A binder for this face of the bacterial sulfur reduction protein DsrE had to cope with mixed chemistry. Acidic and basic side chains lay among small hydrophobic patches, spread over helices, strands and loops, so covering the nonpolar parts also meant finding partners for the charges next to them.

The target sequence: MAHRKLGLLLSTAPSHPSVETVIQLAHAALRCGVVVYLYLIDEGVKMATDSRYLSLIDAGAKLSVCAYGCQQRGISTAMVDSRISLSGLVVLSGIIDGCDRFLAFT

The starting antibody Fv: VH: EVTLKESGPALVKPTQTLTLTCTFSGFSLSTSGISVGWIRQPPGKALEWLANIFSDGTKYYNPSLKNRLTISKDTSKNQVVLTMTNMDPVDTATYYCARIYSGAFDVWGQGTMVTVSS VL: DIQMTQSPSSLSASVGDRVTITCLASEDIDDDLAWYQQKPGKAPKLLIYAASKLQSGVPSRFSGSGSGTDYTLTISSLQPEDFATYYCQQTLPIPRTFGGGTKVEIK

Folding the sequences together gives this model.
Amino acid sequence: MAHRKLGLLLSTAPSHPSVETVIQLAHAALRCGVVVYLYLIDEGVKMATDSRYLSLIDAGAKLSVCAYGCQQRGISTAMVDSRISLSGLVVLSGIIDGCDRFLAFT
Amino acid sequence: EVTLKESGPALVKPTQTLTLTCTFSGFSLSTSGISVGWIRQPPGKALEWLANIFSDGTKYYNPSLKNRLTISKDTSKNQVVLTMTNMDPVDTATYYCARIYSGAFDVWGQGTMVTVSS
Amino acid sequence: DIQMTQSPSSLSASVGDRVTITCLASEDIDDDLAWYQQKPGKAPKLLIYAASKLQSGVPSRFSGSGSGTDYTLTISSLQPEDFATYYCQQTLPIPRTFGGGTKVEIK
């Protein structure tokens, strides 16, 4: 059976309530065998070093962080785990086009 | 140096509950997105993932065994505990604990052989 | 569940030979694949993650390649210490599943 793909976009800072929603939704989808793509953009790039976000790497999520957003906010590429893709809008477009469902949290 | 070691009984009777403890050093479950999991290998057979637990308490279970497994951690003791209920002779295997890295297991314990028989 | 099929189940080779082992996933796993080495009586050891990335401390004669459903582990020049069983594992969806193994024997 082909596995479904869920794309998630997170643009809010670590203190925002939507972060917990996204993290729990990602884990719930992963427990159901859904392939999860999570793209961090804008203030969401601050999650790149957050332990909740990092736990998704080992849970099997495909993680991307906007490279421009990191540059604008002084987040060093050396601070981002090498398993996370530092990406641009082409990658985000691919996630939107390639996933069965896409949800944005703004 | 990162190390993990499994401890628990070598022999269990059918229907009993197995409790295994993984004691590790060289890393902590308190401060990072680290995960520790359990894998078993029946003699001469393939590896089977059982469960894992993350530093934030998030737990994953193999769906085929979910009703029989409970995983927990004691961060202060650097331990992860697995219980498996209603043991059967087909559950005879070497049980490993391991640290998870990108969904893969990058450091393994030596394993402990558990035999289920009357 | 994603099934992982390894081939061959066993092979014999001489020291210095180039050895290839294949792993076929039942569906696209997008390079989320690991390779392990297991010697008799020992725990598995991670060799390769993310299909092609070499784990720290693993000799450069080991390499991984492939994409989609088809993946290969290559040992460029077999050494006496490489006598072992090799397993692939997909790391994409739960449950985490392993191949049946490939036993490499020295002639």

All the structures and shifts in binding described here were computed, and none was measured. Residues are numbered sequentially along each chain, not by an antibody scheme, and those marked heavy or light belong to the binder. Each round was built on the baseline, the best design up to that point. The starting Fv had no reliable placement on the target.

Round 1 combined K to Y at heavy position 59, in CDR-H2, with D to Y at light position 30, in CDR-L1. In this binder, the pair was predicted to reduce binding. Neither design settled into a trustworthy pose, so there were no contacts to explain why, and the changes were dropped.

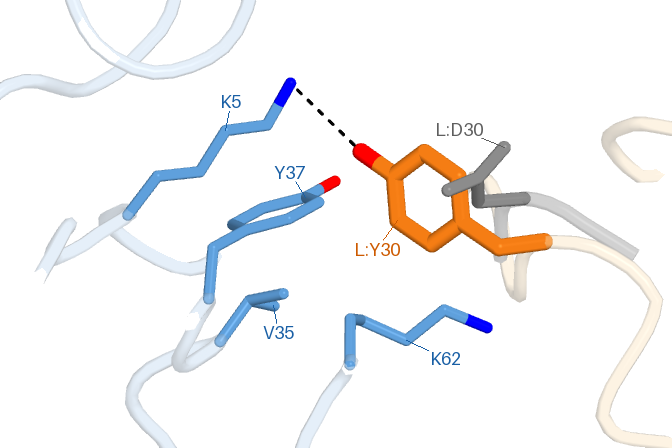
D to Y at light position 30, with the old side chain gray, the new one orange, and target K5, V35, Y37 and K62 blue. Here and below, any dashes link polar atoms that lie close in one sampled model; some don't hold up in repeat predictions, and the text doesn't count them.

Round 2 made S to A at heavy position 55, in CDR-H2, and P to V at light position 93, in CDR-L3. Once these were in, the Fv was predicted to bind far more tightly. It now had a defined pose, with heavy A55 grazing target S55 and light V93 resting on target G33. A glycine leaves room for a small hydrophobic group to approach, and removing proline may have let the binder's loop adjust, but neither change was tested alone. Both entered the baseline.

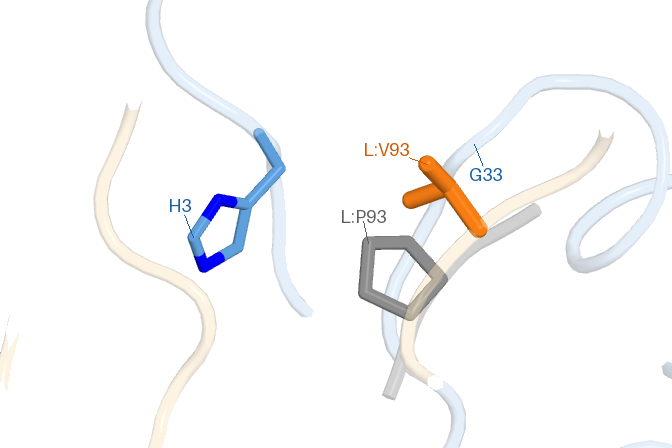
P to V at light position 93, beside target H3 and G33.

In round 3, predicted affinity following F to Y at heavy position 54 and K to Q at heavy position 59 turned out far lower. Heavy F54 had lain against target D58 and A59, and heavy K59 had made a backbone hydrogen bond to target R31. Afterwards the Fv could no longer be placed with confidence. The added hydroxyl may have fitted poorly, though either change could have been responsible.

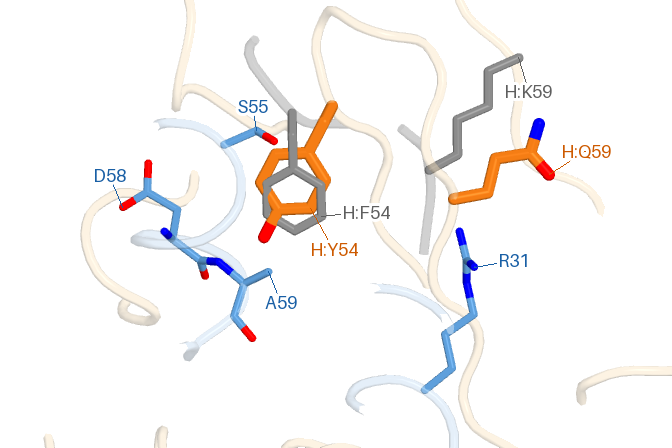
F to Y at heavy position 54 and K to Q at heavy position 59, with target R31, S55, D58 and A59.

Round 4, D to Y at heavy position 56 in CDR-H2, was predicted to weaken binding. The aspartate had touched target R52 and S55, making both side-chain and backbone hydrogen bonds with the serine. Tyrosine kept only the contact with target R52, and its extra surface apparently did not repay the lost polar bonds.

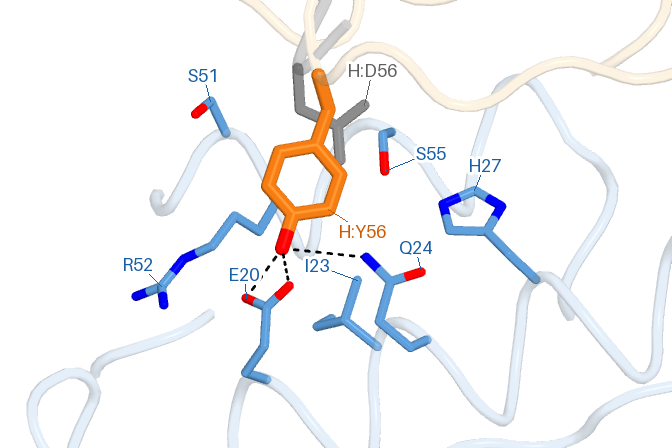
D to Y at heavy position 56, near target H27, R52 and S55.

With D to N at heavy position 56 in round 5, the Fv was expected to hold the target more loosely. Asparagine only brushed target H27 and S55, without the aspartate's hydrogen bonds. Heavy S35, in CDR-H1, also lost its hydrogen bond and packing with target D58, while light I2 picked up target H3. Since asparagine is nearly the same size, the carboxylate itself seemed to matter, and aspartate stayed.

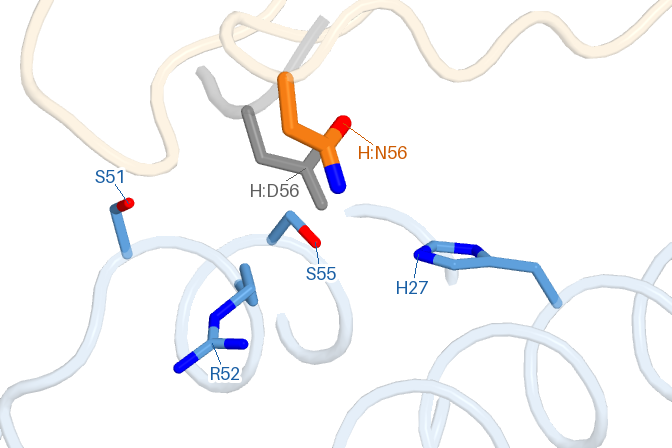
D to N at heavy position 56, with target H27, S51, R52 and S55.

In round 6, computed affinity after T to Y at heavy position 58, also in CDR-H2, came out higher. Threonine had reached only target H27, whereas tyrosine lay along the helix across target I23, Q24 and H27. That broader cover probably outweighed the loss of the backbone hydrogen bond between heavy K59 and target R31. The tyrosine was carried forward.

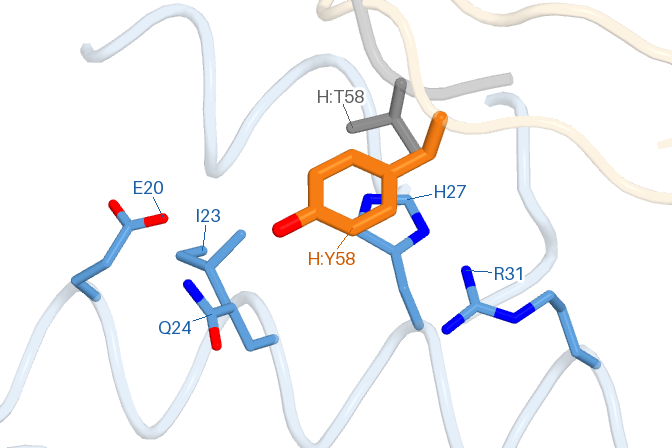
T to Y at heavy position 58, against target E20, I23, Q24, H27 and R31.

Round 7 paired Y to S at heavy position 58 with D to E at light position 30, and together they reduced predicted binding. Serine hydrogen-bonded to target H27 but gave up I23 and Q24. The glutamate kept the aspartate's salt bridge to target K62, added one to K5 and hydrogen-bonded to Y37. These polar gains seemed not to cover the loss of the ring and of the heavy S35 contact with target D58, although the glutamate's own effect was not isolated.

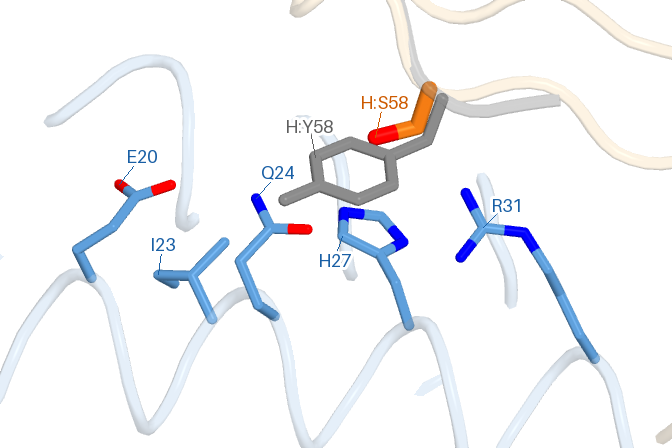
Y to S at heavy position 58, with target I23, Q24 and H27.

Round 8 introduced I to Y at heavy position 100 and S to L at heavy position 102, both in CDR-H3. Once they were made, the modelled Fv bound far more loosely. Isoleucine had packed against target D58, which tyrosine hardly reached. Leucine made a backbone hydrogen bond to target D58 and leaned on R83, but could not replace the serine's hydrogen bond to that arginine. Heavy S35 came away from target D58 too, suggesting that the combined bulk disturbed the fit.

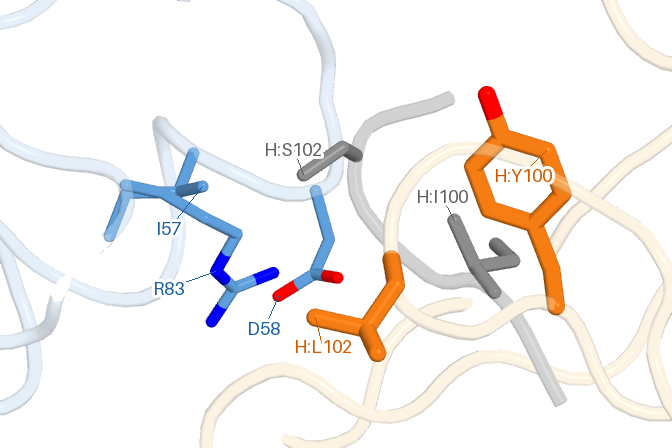
I to Y at heavy position 100 and S to L at heavy position 102, with target I57, D58 and R83.

In round 9, predicted affinity following K to D at heavy position 59 and Y to D at heavy position 101 turned out much lower. Heavy D59 formed a salt bridge and a backbone hydrogen bond with target R31, which lysine had only skimmed. Heavy D101 traded the ring's packing on target R83 for a salt bridge, but also sat close to target D58, which lost heavy S35. Repulsion between the carboxylates may have outweighed the new ion pairs, though the changes were not separated.

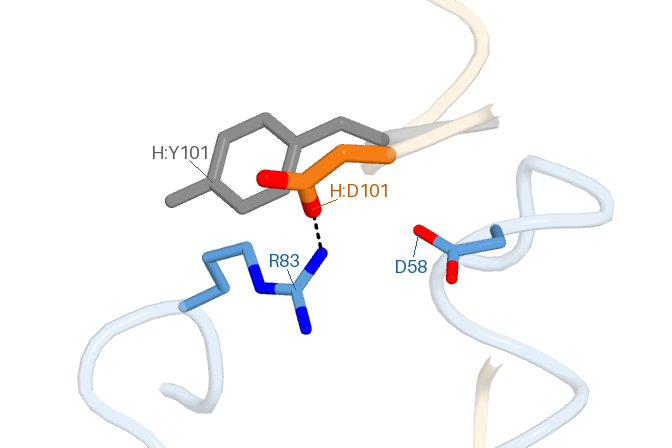
Y to D at heavy position 101, near target D58 and R83.

Round 10, G to R at heavy position 103, was predicted to reduce binding. Glycine had bonded to target D58 main chain to main chain. Arginine retained a backbone bond there, packed on target D58 and G60, and hydrogen-bonded to the backbone of target I57 and A61. However, it brought a positive charge near target K62, and heavy S35 again let go of target D58, which together probably cost more than was gained.

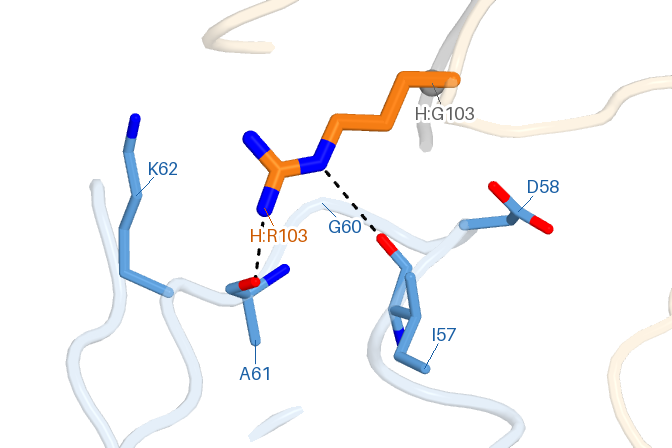
G to R at heavy position 103, among target I57, D58, G60, A61 and K62.

With S to Q at heavy position 102 in round 11, the Fv was predicted to bind much more weakly. Like leucine earlier, glutamine made a backbone hydrogen bond to target D58 and lay against R83 without hydrogen-bonding to it, while heavy S35 lost its hold. Polarity alone appeared insufficient, perhaps because the longer side chain could not reproduce the serine's geometry.

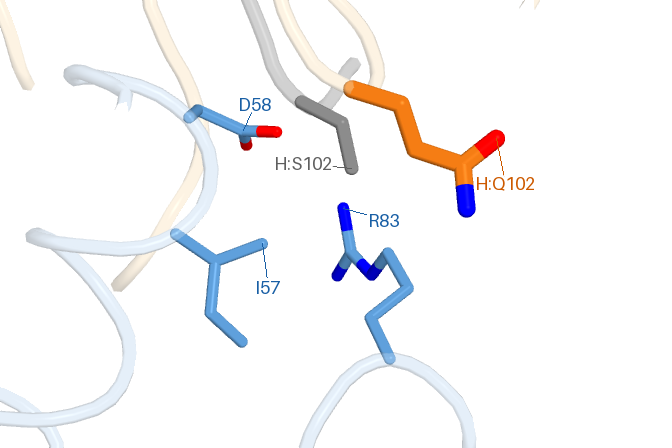
S to Q at heavy position 102, with target I57, D58 and R83.

In round 12, computed affinity after Y to A at heavy position 58 and S to T at heavy position 102 was far lower. Alanine kept target H27 but uncovered I23 and Q24. Threonine preserved the hydrogen bond to target R83, yet heavy S35 parted from target D58 and heavy D56 lost its backbone bond to target S55. The missing ring was a likely contributor, but the added methyl could not be cleared.

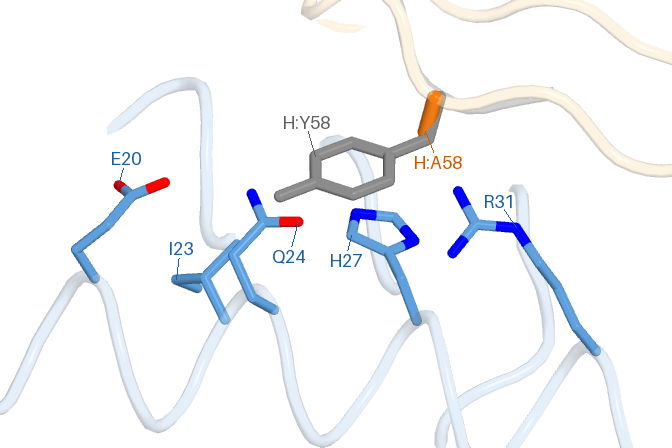
Y to A at heavy position 58, facing target I23, Q24 and H27.

Round 13, F to W at heavy position 54, was predicted to reduce binding sharply. Tryptophan still covered target D58 and A59 and added a hydrogen bond to the backbone of target S55. Its neighbours paid for it, with heavy S35 losing target D58 and heavy D56 losing its backbone bond to target S55. The larger ring presumably pushed the surfaces out of register.

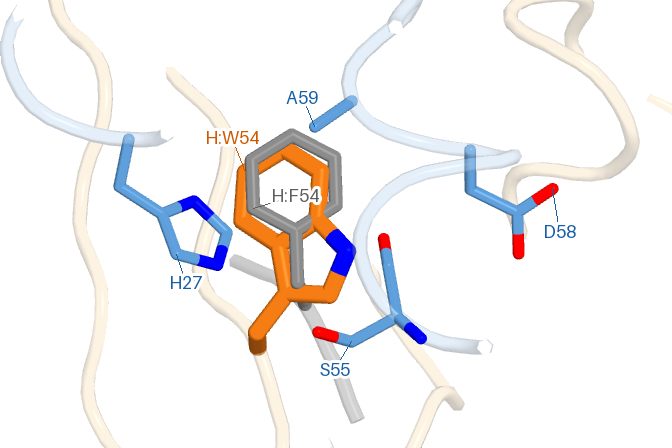
F to W at heavy position 54, with target H27, S55, D58 and A59.

Once F to H at heavy position 54 was made in round 14, the Fv was expected to bind more loosely. Histidine packed on the same target residues, D58 and A59, and heavy S35 stayed engaged, while heavy D56 exchanged its backbone bond to target S55 for a side-chain one. The contacts explained little here, although a smaller, more polar ring may suit this patch less well. Phenylalanine remained.

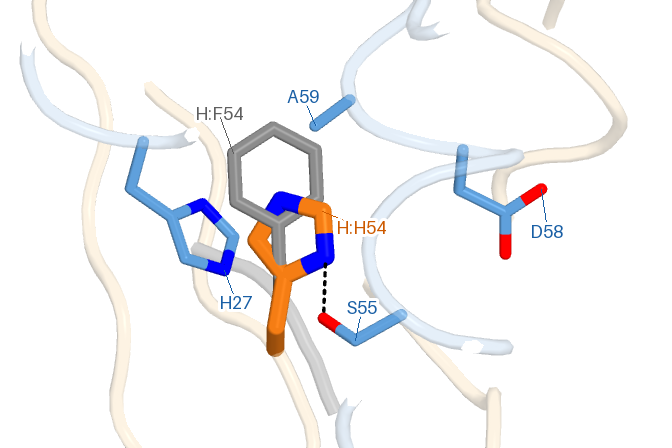
F to H at heavy position 54, beside target S55, D58 and A59.

In round 15, predicted affinity following Y to W at heavy position 101 turned out about the same. Either ring lay against target R83, and no other contact changed. Both offer a flat face to an arginine, which seemed to be enough, so the baseline kept its tyrosine.

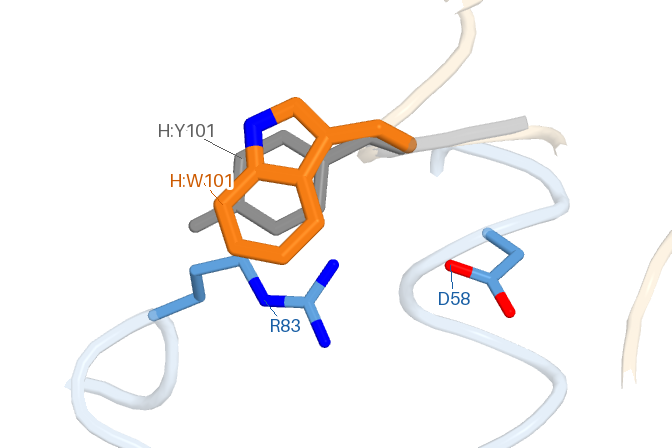
Y to W at heavy position 101, with target D58 and R83.

Round 16, Y to W at heavy position 58, lowered predicted binding. Tryptophan kept target Q24 and H27 but left I23 for R31, further along the helix. The bonds from heavy S35 to target D58 and from heavy D56 to target S55 were lost and rearranged, respectively. Ring shape therefore seemed to count for more than size.

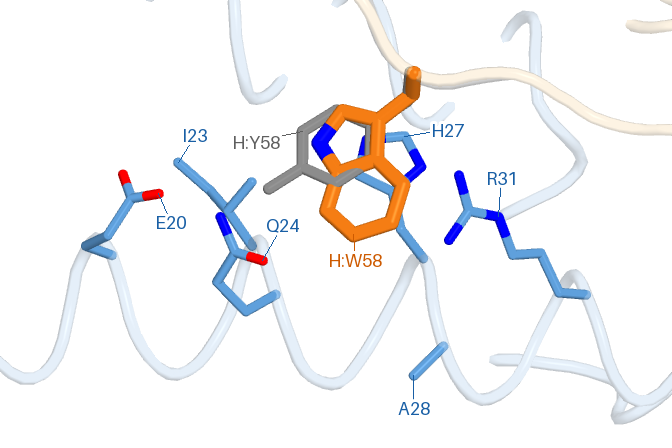
Y to W at heavy position 58, along target I23, Q24, H27 and R31.

With L to Y at light position 92 in round 17, the Fv was predicted to bind more tightly. This CDR-L3 leucine had touched target V35, and tyrosine kept that contact while extending to target K62. Light E27 also gained packing on target H3. A ring can lie along a lysine's aliphatic stem, which plausibly helped, and no existing contact was sacrificed. The change was kept.

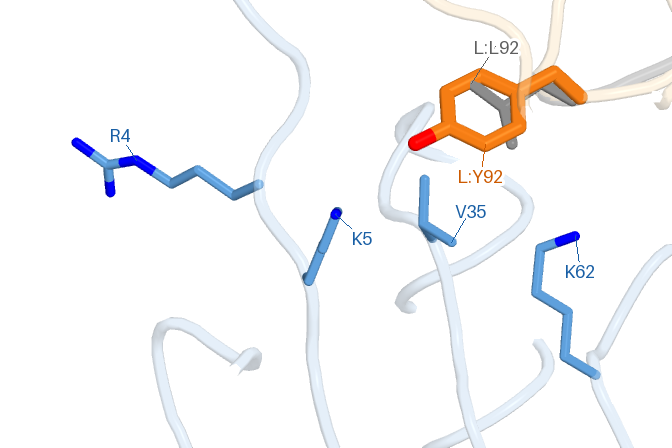
L to Y at light position 92, with target R4, K5, V35 and K62.

That design was the best overall: VH: EVTLKESGPALVKPTQTLTLTCTFSGFSLSTSGISVGWIRQPPGKALEWLANIFADGYKYYNPSLKNRLTISKDTSKNQVVLTMTNMDPVDTATYYCARIYSGAFDVWGQGTMVTVSS VL: DIQMTQSPSSLSASVGDRVTITCLASEDIDDDLAWYQQKPGKAPKLLIYAASKLQSGVPSRFSGSGSGTDYTLTISSLQPEDFATYYCQQTYVIPRTFGGGTKVEIK

It carried S to A at heavy position 55, T to Y at heavy position 58, L to Y at light position 92 and P to V at light position 93. Its modelled interface was confident, and its predicted binding was far better than that of the starting Fv.

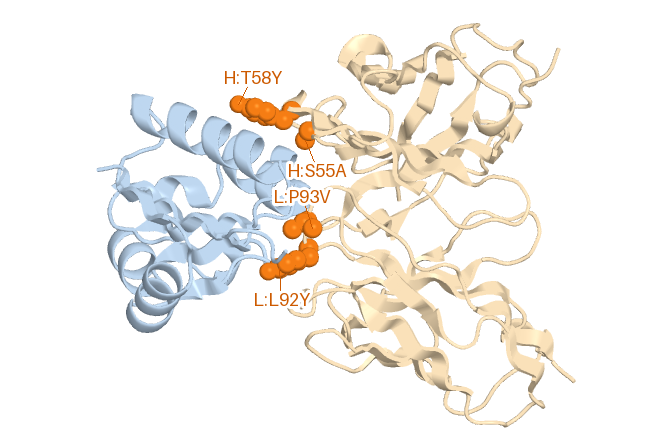
The whole final complex, with the target pale blue, the binder pale orange and the side chains that differ from the start as orange spheres.

Taken together, the predictions favored a close fit around target D58, built from the hydrogen bond of heavy S35, the packing of heavy F54 and I100, and backbone bonds from heavy S102 and G103. Every variant that lost the heavy S35 contact was predicted to bind worse. Phenylalanine was preferred at heavy 54, aspartate at heavy 56 beside target S55, and serine and glycine at heavy 102 and 103, while heavy 101 accepted tyrosine or tryptophan against target R83.

Around that centre, they favored tyrosines that widened the contact. Heavy Y58 covered the helix and, in the final model, hydrogen-bonded to target E20, while heavy Y60 lay on target H27, L30 and R31, and light Y92 spanned target V35 and K62. Light D30 and D32 supplied acidic partners for that lysine, and light E27 and V93 met target H3. What the predictions disfavored was extra bulk around target D58, like charges near target D58 or K62, and giving up aromatic packing, even in variants that gained hydrogen bonds or salt bridges.